The starting design was a 118-residue nanobody (VHH) set against a Spo0A C-terminal domain-containing protein from Eubacteriales. All structures and all effects on binding described here came from computation, and none from experiment.

Target sequence: MMTNKIYGLLSSLGITANYAGFFYVADAVSMAFSDTGNLLLVTKRLYPQIAKRYNTSAKNVERNIRTIINVAWENNPQLLVDLAQNPLPCKPTPSEFIAILTISLLHSESA

Starting nanobody: QVQLQESGGGLVQAGGSLRLSCAASAALFRGNSMGWYRQAPGKERAAAAAAYADGGTDAADSVKGRFTISRDNAKNTVYLQMNSLKPEDTAVYYCAALSVSGPPRMYWGQGTQVTVSS

Computed backbone of the complex, before any changes:
Amino acid sequence: MMTNKIYGLLSSLGITANYAGFFYVADAVSMAFSDTGNLLLVTKRLYPQIAKRYNTSAKNVERNIRTIINVAWENNPQLLVDLAQNPLPCKPTPSEFIAILTISLLHSESA
Amino acid sequence: QVQLQESGGGLVQAGGSLRLSCAASAALFRGNSMGWYRQAPGKERAAAAAAYADGGTDAADSVKGRFTISRDNAKNTVYLQMNSLKPEDTAVYYCAALSVSGPPRMYWGQGTQVTVSS
Repeated sequence: MMTNKIYGLLSSLGITANYAGFFYVADAVSMAFSDTGNLLLVTKRLYPQIAKRYNTSAKNVERNIRTIINVAWENNPQLLVDLAQNPLPCKPTPSEFIAILTISLLHSESA
Repeated sequence: QVQLQESGGGLVQAGGSLRLSCAASAALFRGNSMGWYRQAPGKERAAAAAAYADGGTDAADSVKGRFTISRDNAKNTVYLQMNSLKPEDTAVYYCAALSVSGPPRMYWGQGTQVTVSS
């Protein structure tokens, strides 16, 4: 089940369900896995839908995802580098983070 | 080898127009969504516009109504028409493609500088 794979990946980055961003990232990755075009402009294709689902604003969705990225970068930056299969000279942006997770899961499904 | 090549950047006065072009290899262009991104000095790279594989397009709110993305399938080229340019549009503009054939991957061009003077 794709949801369980997403949760496992977040857990390996040190992110737990006590963060609101846990659920926002999981939803974002799930939507992008289904339609990778969603990765090109997340503020139009992802955040509004997530904000509606959780009765919040797109700005709040982005803020909570940035918190998640900070936690992941502090806890296990090497795992993010490995998942990206590219050097990460600095903390990824929210769209880059969602893309790293989505593309990593797409690669594991084709293996 | 070069898979995405931007052109058309330069210096333009505020209120002016500029058209960026991105020539892509046929393999990278065919069936894939394409986008234009920009990175202003001291800022994160951000999406400006997207042309999806299904034919739809989107533009970021900051450029909506001023920037238009389009595709020319015969030339494997994506364009960004930029009108009513403002000094805050000054940035390096990158073409990008999201390939889903083979291992999925985001491909980036080298970037083209756009400078909007007041």

Residues are numbered sequentially along each chain, not by an antibody scheme. The nanobody gathered around the target's helical L40, touching it with S33 of CDR1, A50 and Y52 of CDR2, M106 of CDR3 and the framework's Y37, which also hydrogen-bonded to its backbone. Y52 reached the target's G37 and R45 as well, and D58 lay against K44.

In the framework, A47 met the target's L41, and E44 and D61 formed salt bridges with its R66 and K44, although the binder's K64 put a like charge near that lysine. In CDR3, L98 rested on the target's T36 and L39, V100 on T36, and P104 on L106 and H107. Each mutant was made from, and compared with, the best design so far, called the template.

The D58A/P103T mutant was predicted to be a worse binder of the target than the template. In CDR2, D58 had offered a negative charge beside the target's K44, while P103 in CDR3 had only grazed H107. Alanine removed the charge, and threonine loosened the backbone. The mutant could not be placed reliably on the target, so its contacts were unknown, and neither mutation could be singled out.

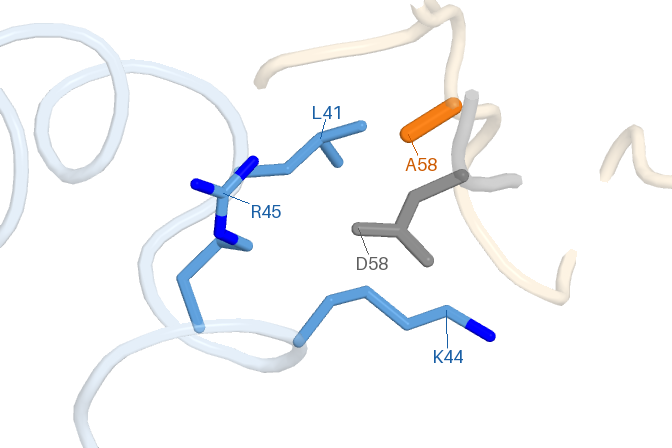
D58A near the target's L41, K44 and R45, with the old side chain in gray, the new one in orange and target residues in blue. Throughout, dashed lines are the polar contacts of just the one model drawn; only those that persist from model to model count as bonds in the text.

For Y52I/A59G, the computed verdict was destabilizing for binding. The broad ring of Y52 had spanned the target's G37, L40 and R45, whereas A59, also in CDR2, had just brushed L41 and K44. No dependable bound structure emerged. A branched isoleucine may have covered that surface poorly, or glycine may have made the backbone too flexible.

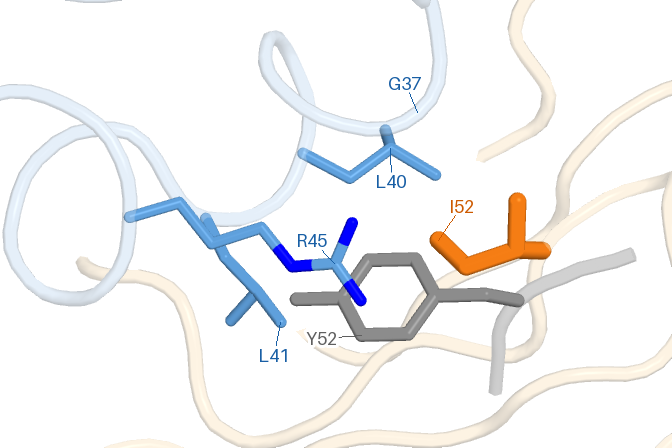
Y52I beside the target's G37, L40, L41 and R45.

The S33V/V100P mutant lost predicted affinity. The binder's S33 had touched the target's L40, and V100 had touched T36. Valine added bulk in CDR1, and proline constrained CDR3 and removed a backbone NH. Either might have disturbed the fit, but the mutant's position on the target was too uncertain to tell.

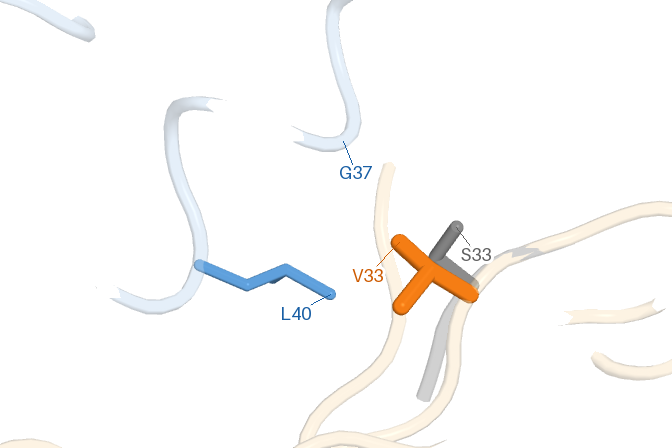
S33V, laid onto the template's pose, with the target's G37 and L40.

As a variant of the template, A50S was expected to be a weaker binder. The methyl group of A50 in CDR2 had sat against the target's L40. No trustworthy arrangement was found for the mutant, but a plausible reading was that a hydroxyl paid to shed its water beside a leucine that offered no hydrogen bond in return.

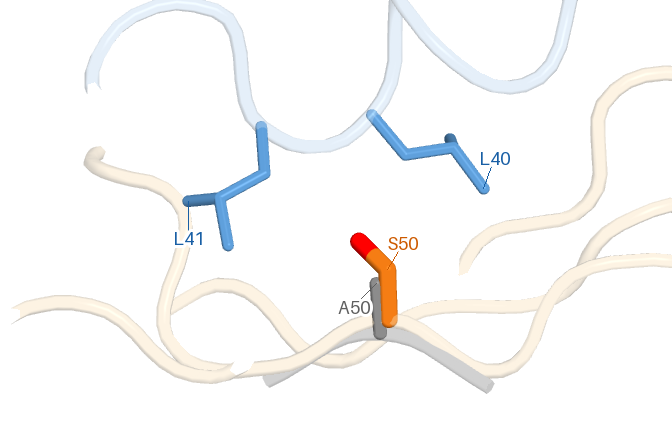
A50S next to the target's L40 and L41.

Y52H/D58N came out as a worse binder than the template in the prediction. It put a smaller, more polar ring where tyrosine had met the target's G37, L40 and R45, and neutralized the charge beside K44. Its binding mode stayed unresolved, and the two effects could not be separated.

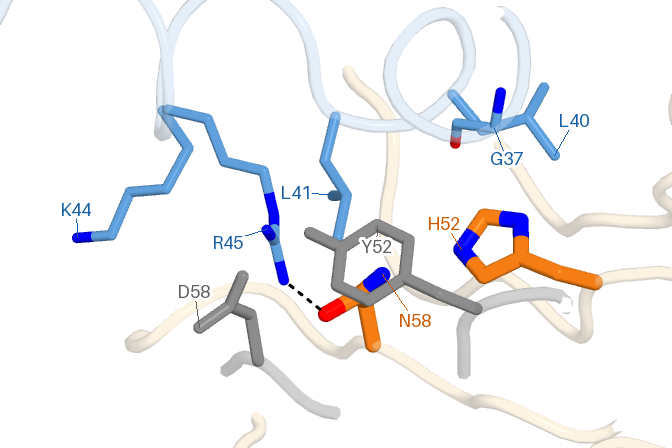
Y52H and D58N with the target's G37, L40, L41, K44 and R45.

The mutation P104A was computed to be stabilizing for binding. This CDR3 proline had leaned on the target's helical L106 and H107, with a backbone hydrogen bond to H107. Alanine kept that bond and the L106 contact but lay less closely against H107. Since the site gained no contact, the benefit may have come from freeing the backbone to settle against the helix. P104A became part of the template.

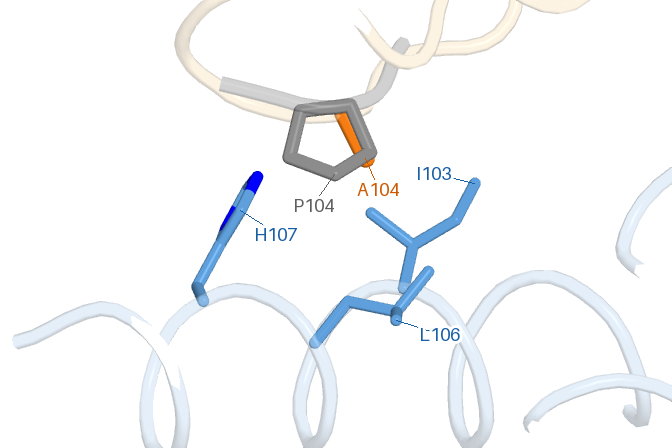
P104A beside the target's I103, L106 and H107.

The Y52H mutant lost a great deal of predicted affinity. In the updated template, the tyrosine lay on the target's G37 and R45, and with histidine the complex could no longer be modelled with confidence. Made alone, this mutation suggested that being aromatic was not enough, perhaps because imidazole is too small and polar for this surface.

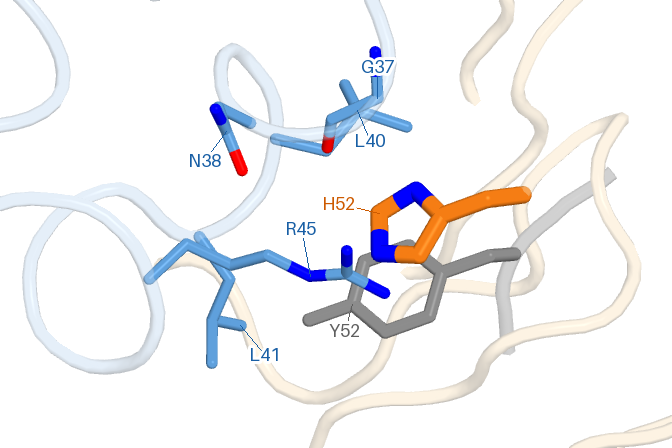
Y52H among the target's G37, N38, L40, L41 and R45.

D58Y was expected to be a far weaker binder than the template. It exchanged the short acidic side chain lying against the target's K44 for a bulky neutral ring. Crowding or the missing charge could have been responsible, but there was no reliable bound structure to distinguish them.

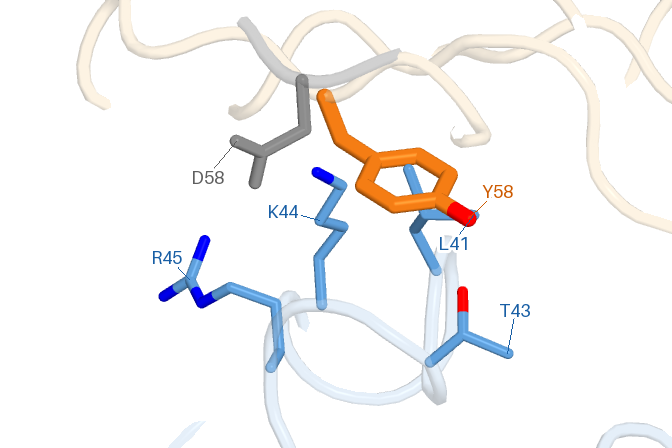
D58Y, laid onto the template's pose, near the target's L41, T43, K44 and R45.

Against this target, V100T/P103D was predicted to be a better binder than the template. Threonine, similar in shape to valine, kept the contact with the target's T36. P103 had by now been resting on H107, whereas aspartate only skimmed H107 and Q85.

The larger shifts were elsewhere in CDR3. The binder's R105 came against the target's Q85, and M106 left L40 and formed a backbone hydrogen bond with N86, while the binder's L98 took up contact with L40. CDR3 seemed to have repositioned to engage the target's Q85–N86 loop. Credit could not be divided between the mutations, and both were carried forward.

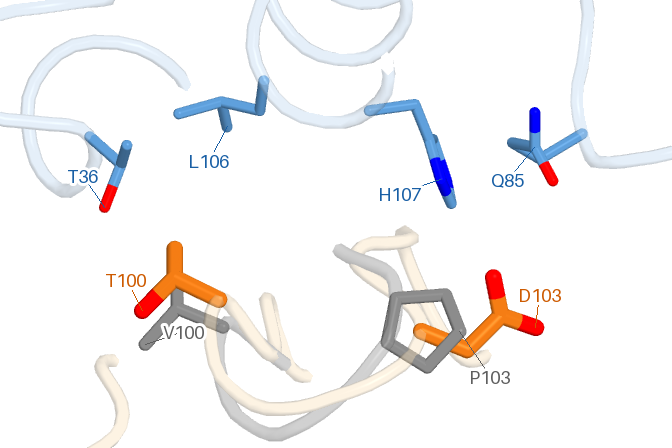
V100T and P103D with the target's T36, Q85, L106 and H107.

For D103N, the computed verdict was strongly destabilizing for binding. Asparagine, nearly the same shape but uncharged, still brushed the target's H107 but no longer Q85. The R105 contact with Q85 and the M106 hydrogen bond to N86 both disappeared, and a new salt bridge from the binder's own R45 to the target's E96 did not compensate. The carboxylate may have been holding CDR3 in a useful shape.

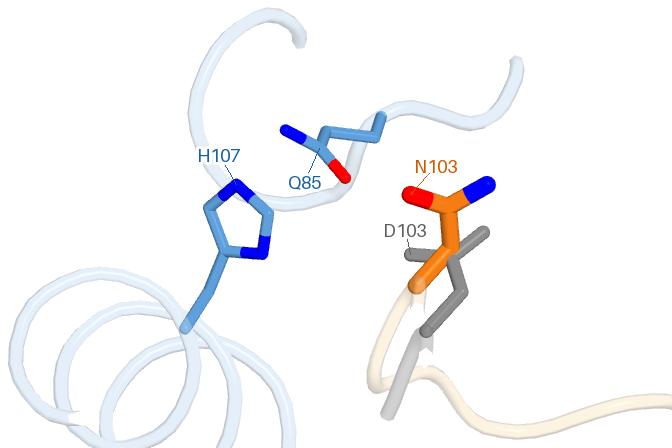
D103N near the target's Q85 and H107.

The D103S mutant lost much of its predicted affinity. Serine retained only a faint touch on the target's H107. The same links to Q85 and N86 went, along with the binder's L98 contact with L40. Two neutral polar replacements had thus fared alike, supporting the inference that aspartate's charge helped arrange its neighbors despite its own slight contact.

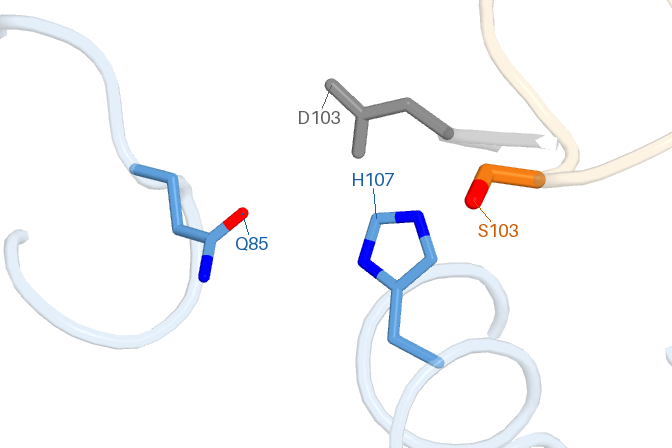
D103S near the target's Q85 and H107.

As a variant of the template, S99V was expected to be a far stronger binder. Neither serine nor valine at this CDR3 position made lasting contact with the target. Elsewhere, the binder's Y52 gained a hydrogen bond to the target's R45, and D58 came away from K44. These shifts did not readily explain so large a gain. Valine, being β-branched and nonpolar, may have steadied the loop from within. S99V joined the template.

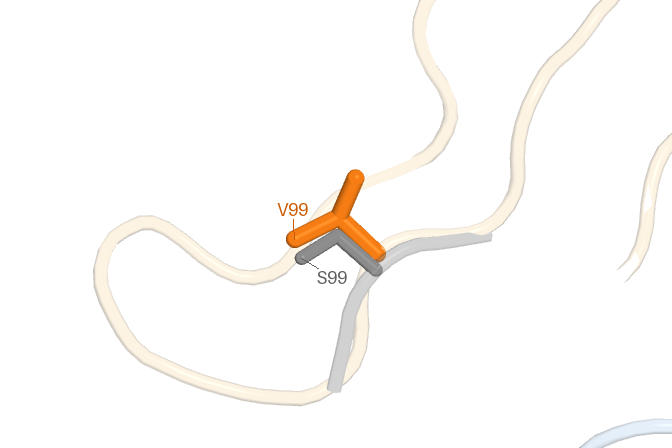
S99V, with no target residue close enough to be drawn.

Y52F was predicted to be about as good a binder as the template. Phenylalanine kept the contacts with the target's G37 and R45 but could not hydrogen-bond to R45. Nearby, the binder's Y37 traded its hydrogen bond to the L40 backbone for a packing contact, S33 left L40, and A50 and D58 reached L41. The ring therefore seemed to matter more than the hydroxyl, which also made that hydroxyl's bond an unlikely explanation for the S99V gain. The template kept its tyrosine.

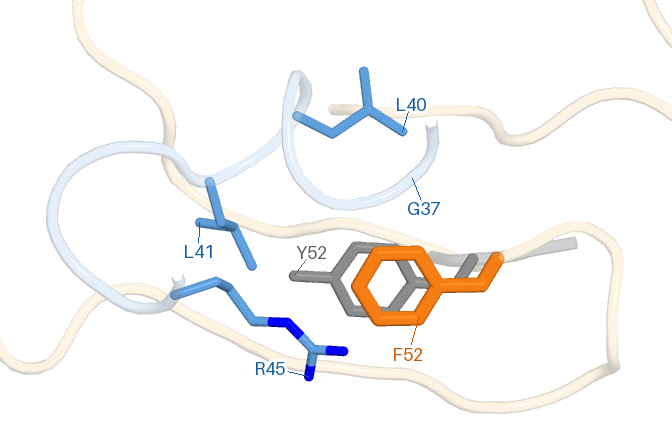
Y52F with the target's G37, L40, L41 and R45.

The mutation Y52V was computed to be strongly destabilizing for binding. Valine still touched the target's G37 but lost R45 altogether. The binder also lost the contacts of A47 with L41 and L98 with L40, and the R105 hydrogen bond to the Q85 backbone. New contacts from Y37 to L40 and from A50 and D58 to L41 did not make up for this. The short side chain probably left a gap that unsettled the wider interface.

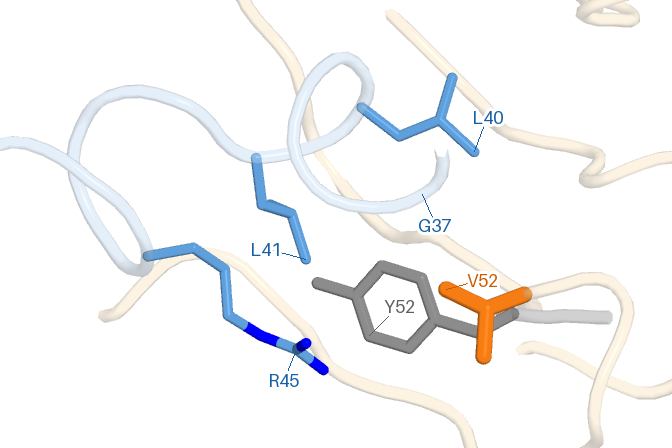
Y52V with the target's G37, L40, L41 and R45.

The Y52L mutant lost predicted affinity, though less than Y52V. Leucine likewise met the target's G37 and missed R45, even as the binder's A50 and D58 gained L41 and D58 formed a salt bridge with K44. Its greater length may have filled more of the space, but hydrophobic bulk apparently could not replace a flat ring lying along an arginine.

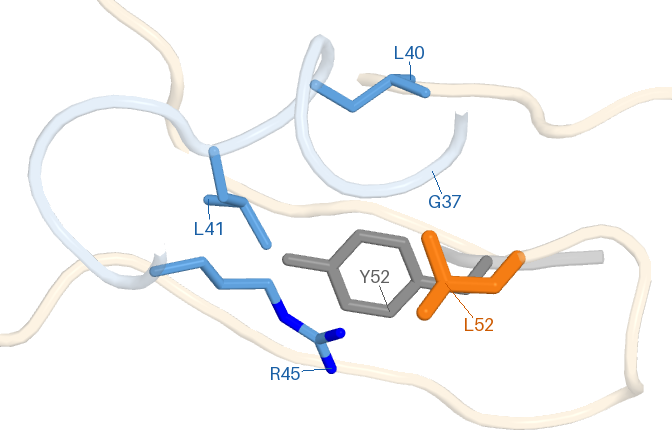
Y52L with the target's G37, L40, L41 and R45.

M34H/A104N was expected to be a far weaker binder than the template. At position 34 in CDR1, both residues only grazed the target's L40. A104 had rested on H107 and bonded to it through the backbone, whereas asparagine lay against L106 instead. The binder's D103 picked up a backbone hydrogen bond to H107, Y52 gained L40 and D58 regained K44, but CDR3 lost the contacts of L98 with L39 and T100 with T36, and the R105 bond to the Q85 backbone. Asparagine may have displaced the loop, or histidine may have disturbed the nanobody's core, toward which position 34 usually points. Neither mutation was kept.

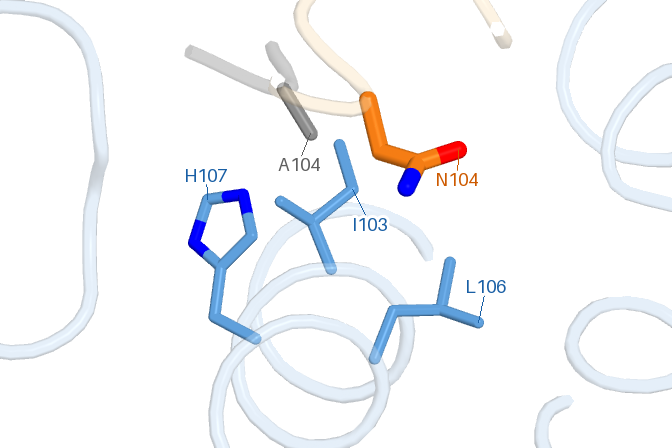
A104N beside the target's I103, L106 and H107.

The best design overall was S99V/V100T/P103D/P104A, with all its mutations in CDR3. It was predicted to bind far better than the starting nanobody, through a confidently modelled interface.

Final nanobody: QVQLQESGGGLVQAGGSLRLSCAASAALFRGNSMGWYRQAPGKERAAAAAAYADGGTDAADSVKGRFTISRDNAKNTVYLQMNSLKPEDTAVYYCAALVTSGDARMYWGQGTQVTVSS

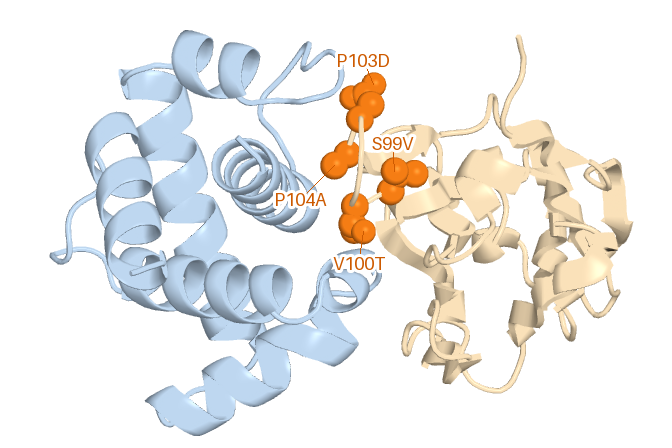
The whole final complex, with the target in pale blue, the binder in pale orange and the side chains that differ from the start as orange spheres.

The predictions favored a binder that surrounded the target's L40 and L41 with close-fitting, mostly nonpolar groups, supplied here by S33, A47, A50 and L98, with Y37 bonding to the L40 backbone. The target's G37 and R45 called for a six-membered aromatic ring at binder position 52, either tyrosine or phenylalanine. The binder's acidic E44 and D61 paired with the target's R66 and K44 in both the first and final designs, though neither was varied.

In CDR3, the predictions favored valine at 99, aspartate at 103 and a small alanine at 104 against the target's H107, with threonine accommodated at 100 beside T36. In that setting, the binder's R105 and M106 hydrogen-bonded to the target's Q85–N86 loop. They argued against histidine or aliphatic residues at 52, a hydroxyl at 50, a bulky ring at 58 and neutral polar replacements at 103. They also warned against judging a position by its own contacts, since residues 99 and 103 hardly met the target yet had large effects on computed binding.